Student: The target is the S23 ribosomal protein from Bacteria candidate phyla.

Target sequence: MFDFEQFPVYQKSEHYYAQALKILSNPKIDKNLKDQLKRASLSIVLNIAEGAGKYAKNDKKNFYVISKGSVNECVAILRILKIEGLIAEESFKVCYDLLLEIAKMLSGLINSMIQGDNRK

Starting binder: MISLREAYQLARKFFKGNEEEVNEFKADFKEFLSNADGSIGVDDEDTEVTTDLFMNFAFEEYPKFFKFVKSQ

Here is the predicted structure of the unmutated complex.
Amino acid sequence: MFDFEQFPVYQKSEHYYAQALKILSNPKIDKNLKDQLKRASLSIVLNIAEGAGKYAKNDKKNFYVISKGSVNECVAILRILKIEGLIAEESFKVCYDLLLEIAKMLSGLINSMIQGDNRK
Amino acid sequence: MISLREAYQLARKFFKGNEEEVNEFKADFKEFLSNADGSIGVDDEDTEVTTDLFMNFAFEEYPKFFKFVKSQ
């Protein structure tokens, strides 16, 4: 087992991805929007894994920042799907709550990787 | 859910009561929590956080401690 597989934010990102796949199975969603959601959702997972594998904290931070940006992209797409009436309220809430927790976990890590003073 | 008090008791056990290491752990965990969620009352030891948030901090910042906690 690789160490990153035990990383709580990585595990939560996989859980989110599994939920996102259920949404992506809806044939009424525009193909471009599906592709964008899938890519953003996968980006969360892969950037956490890649950051976990880096030695230098600044390198790790860069990947976690990219992952956090992808969290925001997923939230925005999910909100658009809700506006279009293409996602059930419960499905939206499950994904939203997972993404919010992932964002908190990433934010805590990212700021701890700024050596010394945060912004002087 | 884990309280900050419970988290610090685990840290004291791991560091075998070395106060310098425990105090550094407390400062690091408070900073992490403040950055994760500004609504968390980091100075109240009865404050509770999710086990996932705690273990996420431990995994990245204190990997030997993370393994210690997993073994408990």
């Amino acid at each position: 087992m690789f160490d990153f597989e035990q990383f709580p934010v990585y595990q939560k990102s996989e859980h989110y991805y599994a939920q996102a796949l259920k949404i992506l199975s809806n044939p009424k969603i525009d193909k471009n929007l599906k592709d964008q959601l899938k890519r953003a959702s996968l980006s969360i997972v892969l950037n956490i894994a890649e950051g976990a594998g880096k030695y230098a904290k600044n390198d790790k931070k860069n990947f976690y920042v990219i992952s956090k940006g992808s969290v925001n992209e997923c939230v925005a797409i999910l909100r658009i799907l809700k506006i279009e009436g293409l996602i059930a309220e419960e499905s939206f809430k499950v994904c939203y709550d997972l993404l919010l927790e992932i964002a908190k976990m990433l934010s805590g890590l990212i700021n701890s990787m700024i050596q010394g003073d945060n912004r002087k | 859910m884990i309280s900050l008090r419970e988290a610090y008791q685990l840290a004291r056990k791991f560091f075998k009561g070395n106060e310098e290491e425990v105090n550094e752990f407390k400062a690091d965990f408070k900073e992490f929590l403040s950055n994760a969620d500004g609504s968390i009352g980091v100075d109240d030891e009865d404050t509770e956080v999710t086990t996932d948030l705690f273990m996420n901090f431990a995994f990245e910042e204190y990997p030997k401690f993370f393994k210690f906690v997993k073994s408990q």

All structures and binding effects discussed here are computed predictions, not experimental measurements.

Does L53R, in the binder's third helix, disrupt association with the target?

Tutor: Yes, association is predicted to be severely disrupted. L53 rests against target M105, and with arginine there the binder has no reliable placement. A charged side chain probably suits that greasy methionine poorly. The starting design remains our reference, the best so far, on which each round builds.

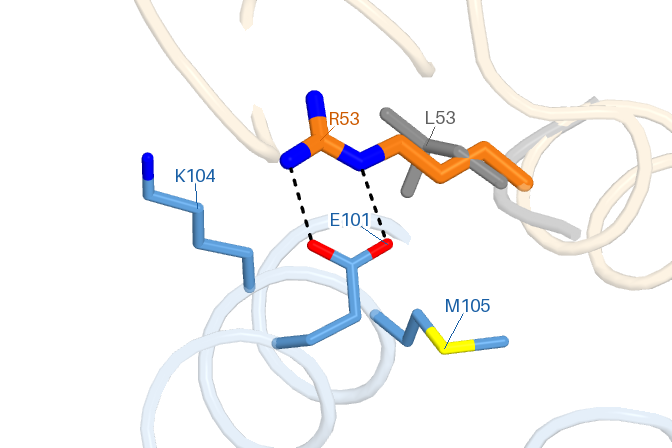
L53R near target E101, K104 and M105, with the old side chain gray, the new one orange and target residues blue. Each close-up shows one of several predicted models, with close polar atoms joined by dashes; the text follows the consensus of the predictions, so the two can differ.

Student: So if I introduce F59H in the same helix, does binding go down?

Tutor: Yes, predicted binding drops. F59 lies against target D3, Q6, F7 and P8. Histidine keeps F7 and hydrogen bonds to D3, but loses Q6 and P8. The smaller, more polar ring seems to cover this patch less well.

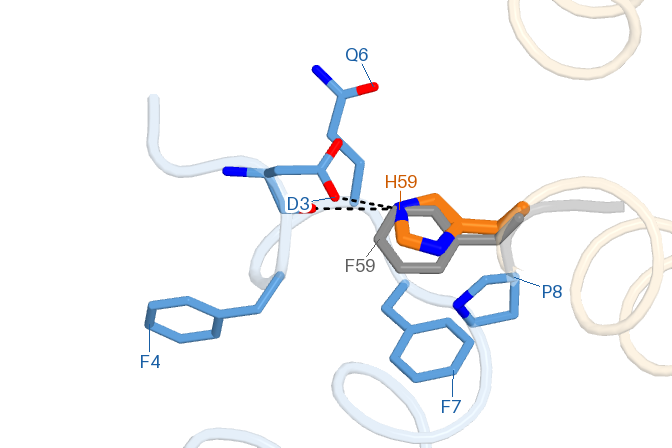
F59H with target D3, Q6, F7 and P8.

Student: What happens to binding in the N56M variant?

Tutor: It likely falls sharply. N56, also in helix 3, nestles against target P8, V9 and M105 and hydrogen bonds to the backbone of V9 and M105. Methionine lacks the amide for those bonds, which may be why no convincing complex emerges.

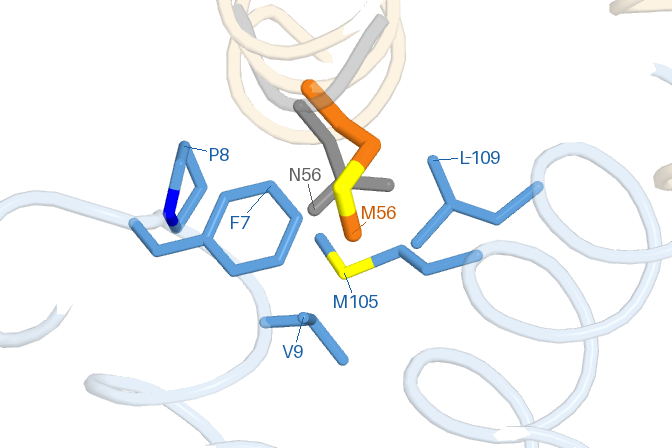
N56M with target P8, V9 and M105.

Student: Does F59M disrupt the association?

Tutor: Yes, the predicted loss is large. Methionine still reaches target D3, Q6 and F7 but misses P8, and binder F66 loses its contact with Q6. A flexible chain appears to be a poor substitute for a flat ring here.

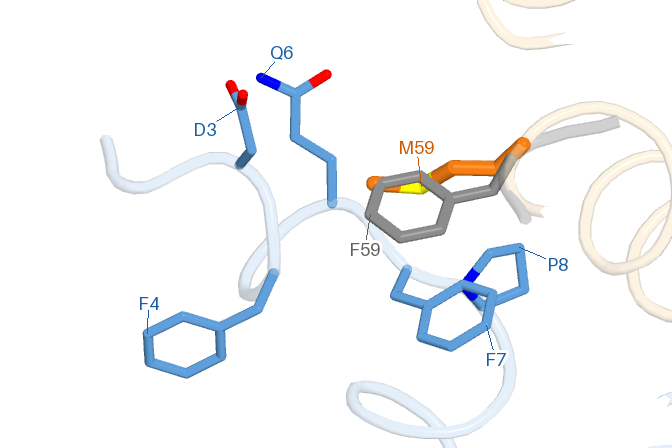
F59M with target D3, Q6, F7 and P8.

Student: If I introduce N35D, F59M and E60K together, does binding go down?

Tutor: Yes, it is expected to drop steeply, with no dependable bound arrangement. In the reference, N35 in helix 2 touches target N111, and E60 in helix 3 forms a salt bridge with target K60. Lysine could turn that attraction into repulsion, but F59M is already damaging alone, so the blame cannot be apportioned.

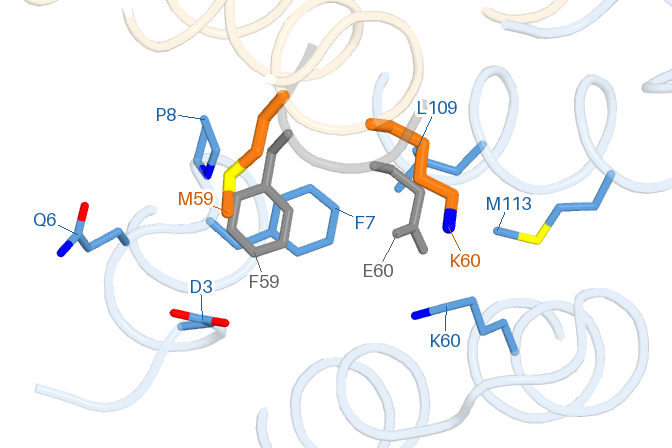
E60K and F59M with target D3, F7, K60 and L109.

Student: What happens to binding with F32Q, L53K and N56V?

Tutor: It likely goes far down, and the binder's position becomes uncertain. F32, in helix 2, normally covers target G108 and L109. This round makes hydrophobic positions 32 and 53 polar and removes the hydrogen-bonding amide at 56. Any of those could contribute.

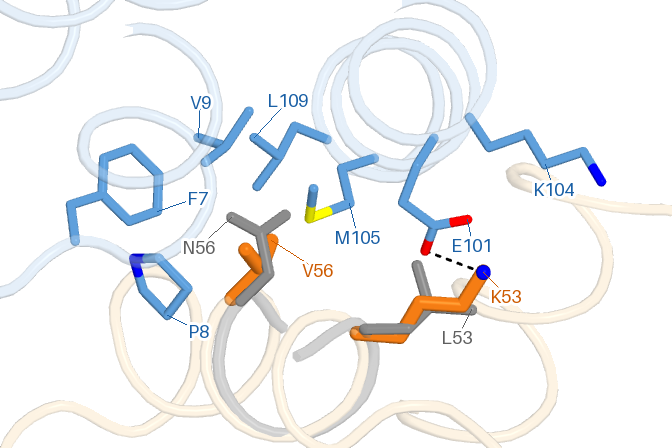
N56V and L53K with target P8, V9, K104 and M105.

Student: Does E60R disrupt the association?

Tutor: Yes, badly, according to the prediction. Besides its salt bridge, binder E60 hydrogen bonds to target Y64 and touches F7, L109 and M113. Arginine keeps F7 and L109 but puts a positive charge beside target K60, so repulsion is a plausible cause. The salt bridge from binder E61 to target K57 also disappears, as does the contact between binder F66 and target Q6.

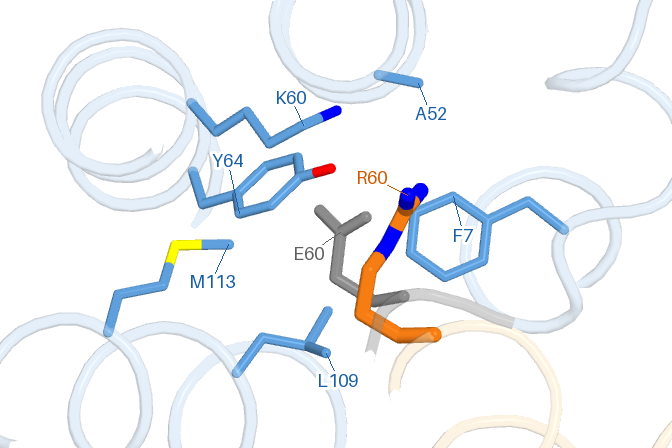
E60R with target F7, K60, Y64 and L109.

Student: So if I introduce E60Q instead, does binding go down?

Tutor: No, predicted binding holds steady. Glutamine gives up target K60 and Y64, stays against L109 and M113, and hydrogen bonds to the L109 backbone, while its own backbone bonds to target R119. Either these bonds compensate or the salt bridge is worth little. The reference keeps E60.

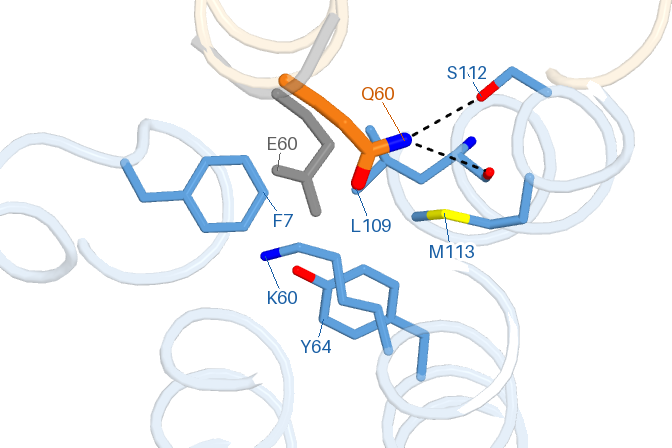
E60Q with target K60, Y64, L109 and M113.

Student: What happens to binding in the D37N variant?

Tutor: It likely goes down. D37, in the loop after binder helix 2, forms a salt bridge with target K104. Asparagine is similar in size but neutral, and only grazes that lysine, which suggests the charge matters here.

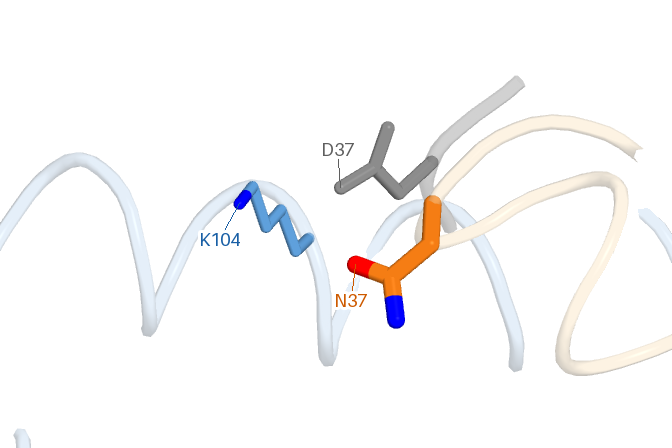
D37N with target K104.

Student: Does F66T, in helix 4, disrupt the association?

Tutor: Yes, the modelled association weakens. F66 leans on target Q6, whereas threonine makes no lasting contact with the target. It is probably too short to span the gap.

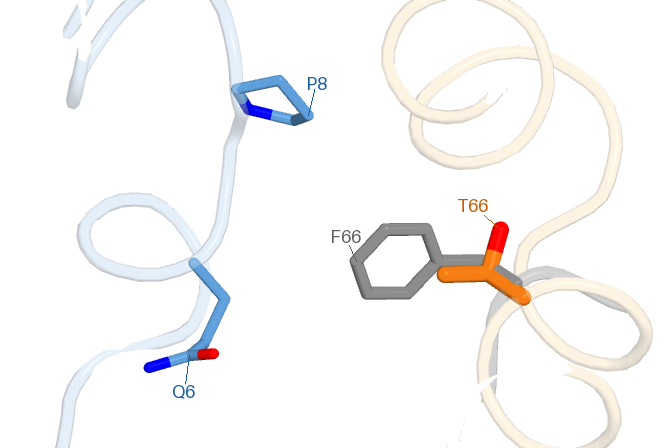
F66T with target Q6 and P8.

Student: If I introduce E60A, does binding go down?

Tutor: No, it is predicted to go up. Alanine only brushes target F7 and L109. The bonds to target K60 and Y64 vanish, along with the bridge from binder E61 to target K57, so the contacts do not explain the gain. Perhaps taking glutamate out of water costs more than its bonds repay. The E60A design becomes the reference.

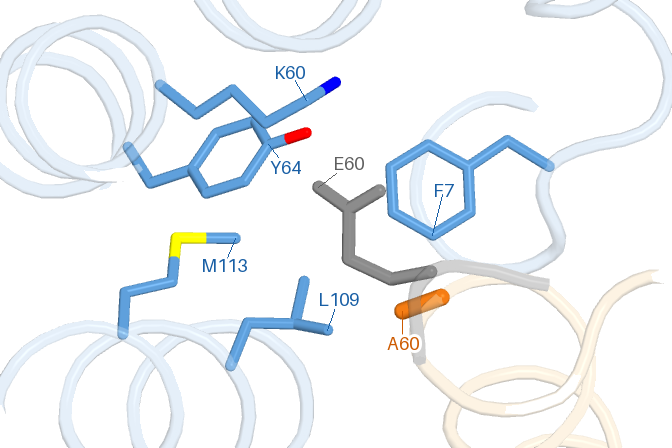
E60A with target F7, K60, Y64 and L109.

Student: What happens to binding when F59Y is added to that?

Tutor: It likely stays put. Tyrosine preserves the ring's contacts with target D3, Q6, F7 and P8, and adds hydrogen bonding to D3. That may merely replace bonds to water. The change is not kept in this round.

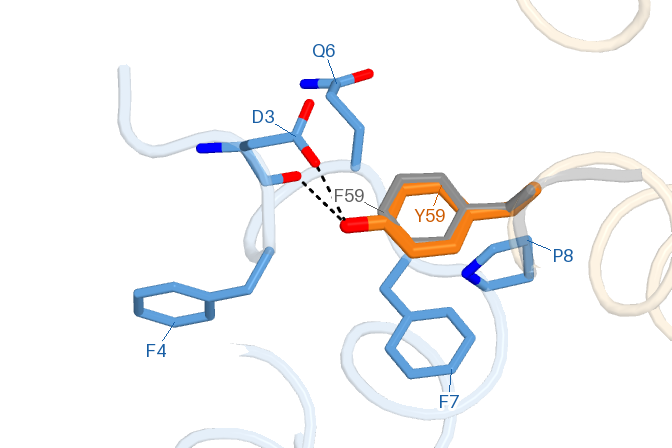
F59Y with target D3, Q6, F7 and P8.

Student: Does A27E, in helix 2, disrupt the association?

Tutor: No, the computed association is essentially unaffected. Neither alanine nor glutamate engages the target consistently from there, and the reference stands.

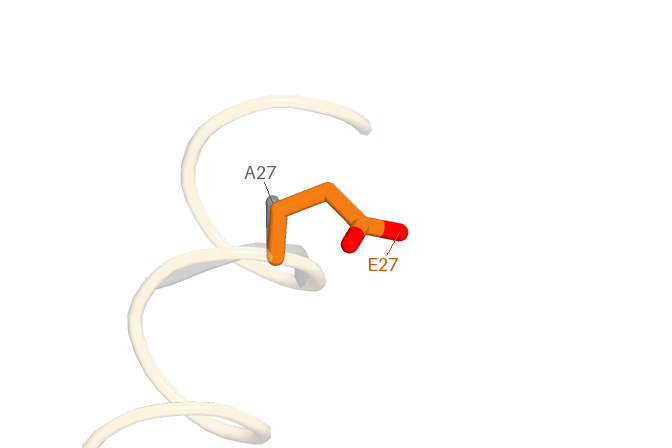
A27E, with no target residue near enough to be drawn.

Student: So if I introduce M55L, does binding go down?

Tutor: No, it is expected to hold steady. Methionine and leucine both just skim target P8 from helix 3, so little seems to be at stake. We keep M55.

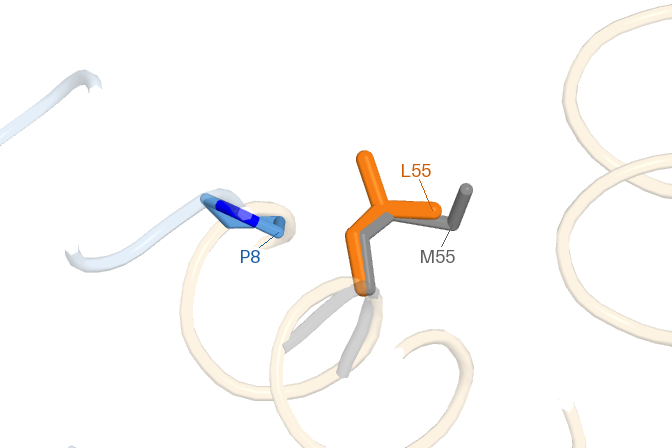
M55L with target P8.

Student: What happens to binding with E24Y, D52L and N56Y?

Tutor: It likely plummets, leaving no trustworthy model of the complex. In the reference, E24 in helix 2 has no stable target partner, while D52 in helix 3 forms a salt bridge with target K12 and touches M105. Leucine cannot make that bridge, and tyrosine may be too bulky for the site of binder N56, but their effects cannot be separated.

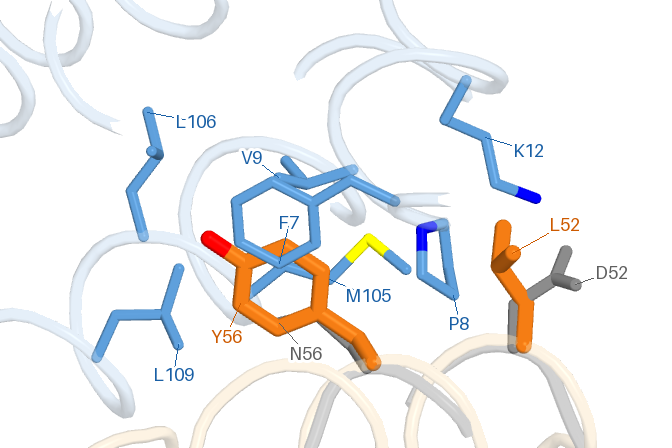
N56Y and D52L laid onto the earlier design's pose, with target P8, V9, K12 and M105.

Student: Does combining A27E, F59Y and E61F disrupt the association?

Tutor: No, association is predicted to improve. In helix 3, E61 hydrogen bonds to target S112, whereas phenylalanine lies against L109, S112 and I114, a largely hydrophobic patch that should suit a ring. Binder Y59 again bonds to target D3, and binder E27 remains unengaged. Elsewhere, binder N35, N56 and K70 gain hydrogen bonds to target S112, the M105 backbone and Q6, respectively.

A27E and F59Y each change little alone, which hints at E61F, but it is never tried alone and the changes may cooperate. All three enter the reference.

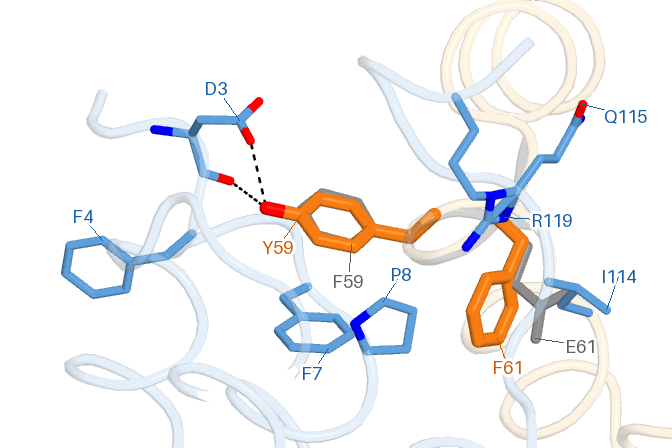
F59Y and E61F with target D3, F7, P8 and I114.

Student: Which design is best overall?

Tutor: That one, carrying A27E, F59Y, E60A and E61F. It is predicted to bind far better than the start, with a confidently modelled interface.

Final binder: MISLREAYQLARKFFKGNEEEVNEFKEDFKEFLSNADGSIGVDDEDTEVTTDLFMNFAYAFYPKFFKFVKSQ

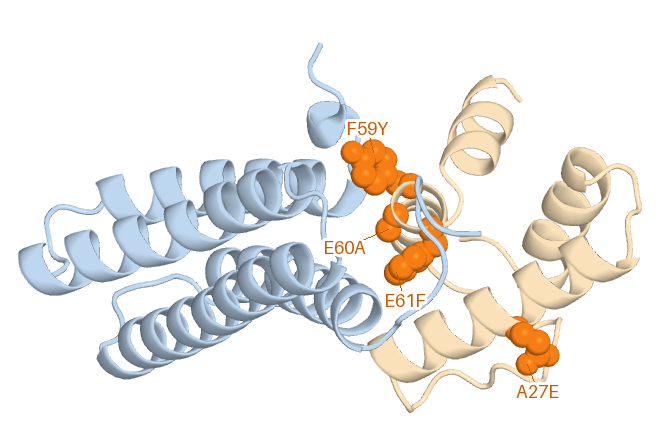
The whole final complex, with the target pale blue, the binder pale orange and side chains that differ from the start as orange spheres.

Student: What does this target want from a binder?

Tutor: The predictions favor an interface centered on binder helix 3: hydrophobic leucine at 53 against target M105, asparagine at 56 to bond with the target backbone, and phenylalanine or tyrosine at 59 over target D3, Q6, F7 and P8. Around that core, they favor a negative charge at 37 for target K104 and a large side chain such as phenylalanine at 66 to reach target Q6.

At binder position 60, small, neutral alanine fares best of those tried. Phenylalanine at 61, facing target L109 and I114, is favored as part of a combination. Binder F32, N35 and D52 keep their contacts, though their individual importance is untested, while 27 and 55 tolerate the changes tried.

The predictions argue against positive charge at 53 or 60, hydrophobic replacements at 56, histidine or methionine at 59, neutralizing 37 and shortening 66.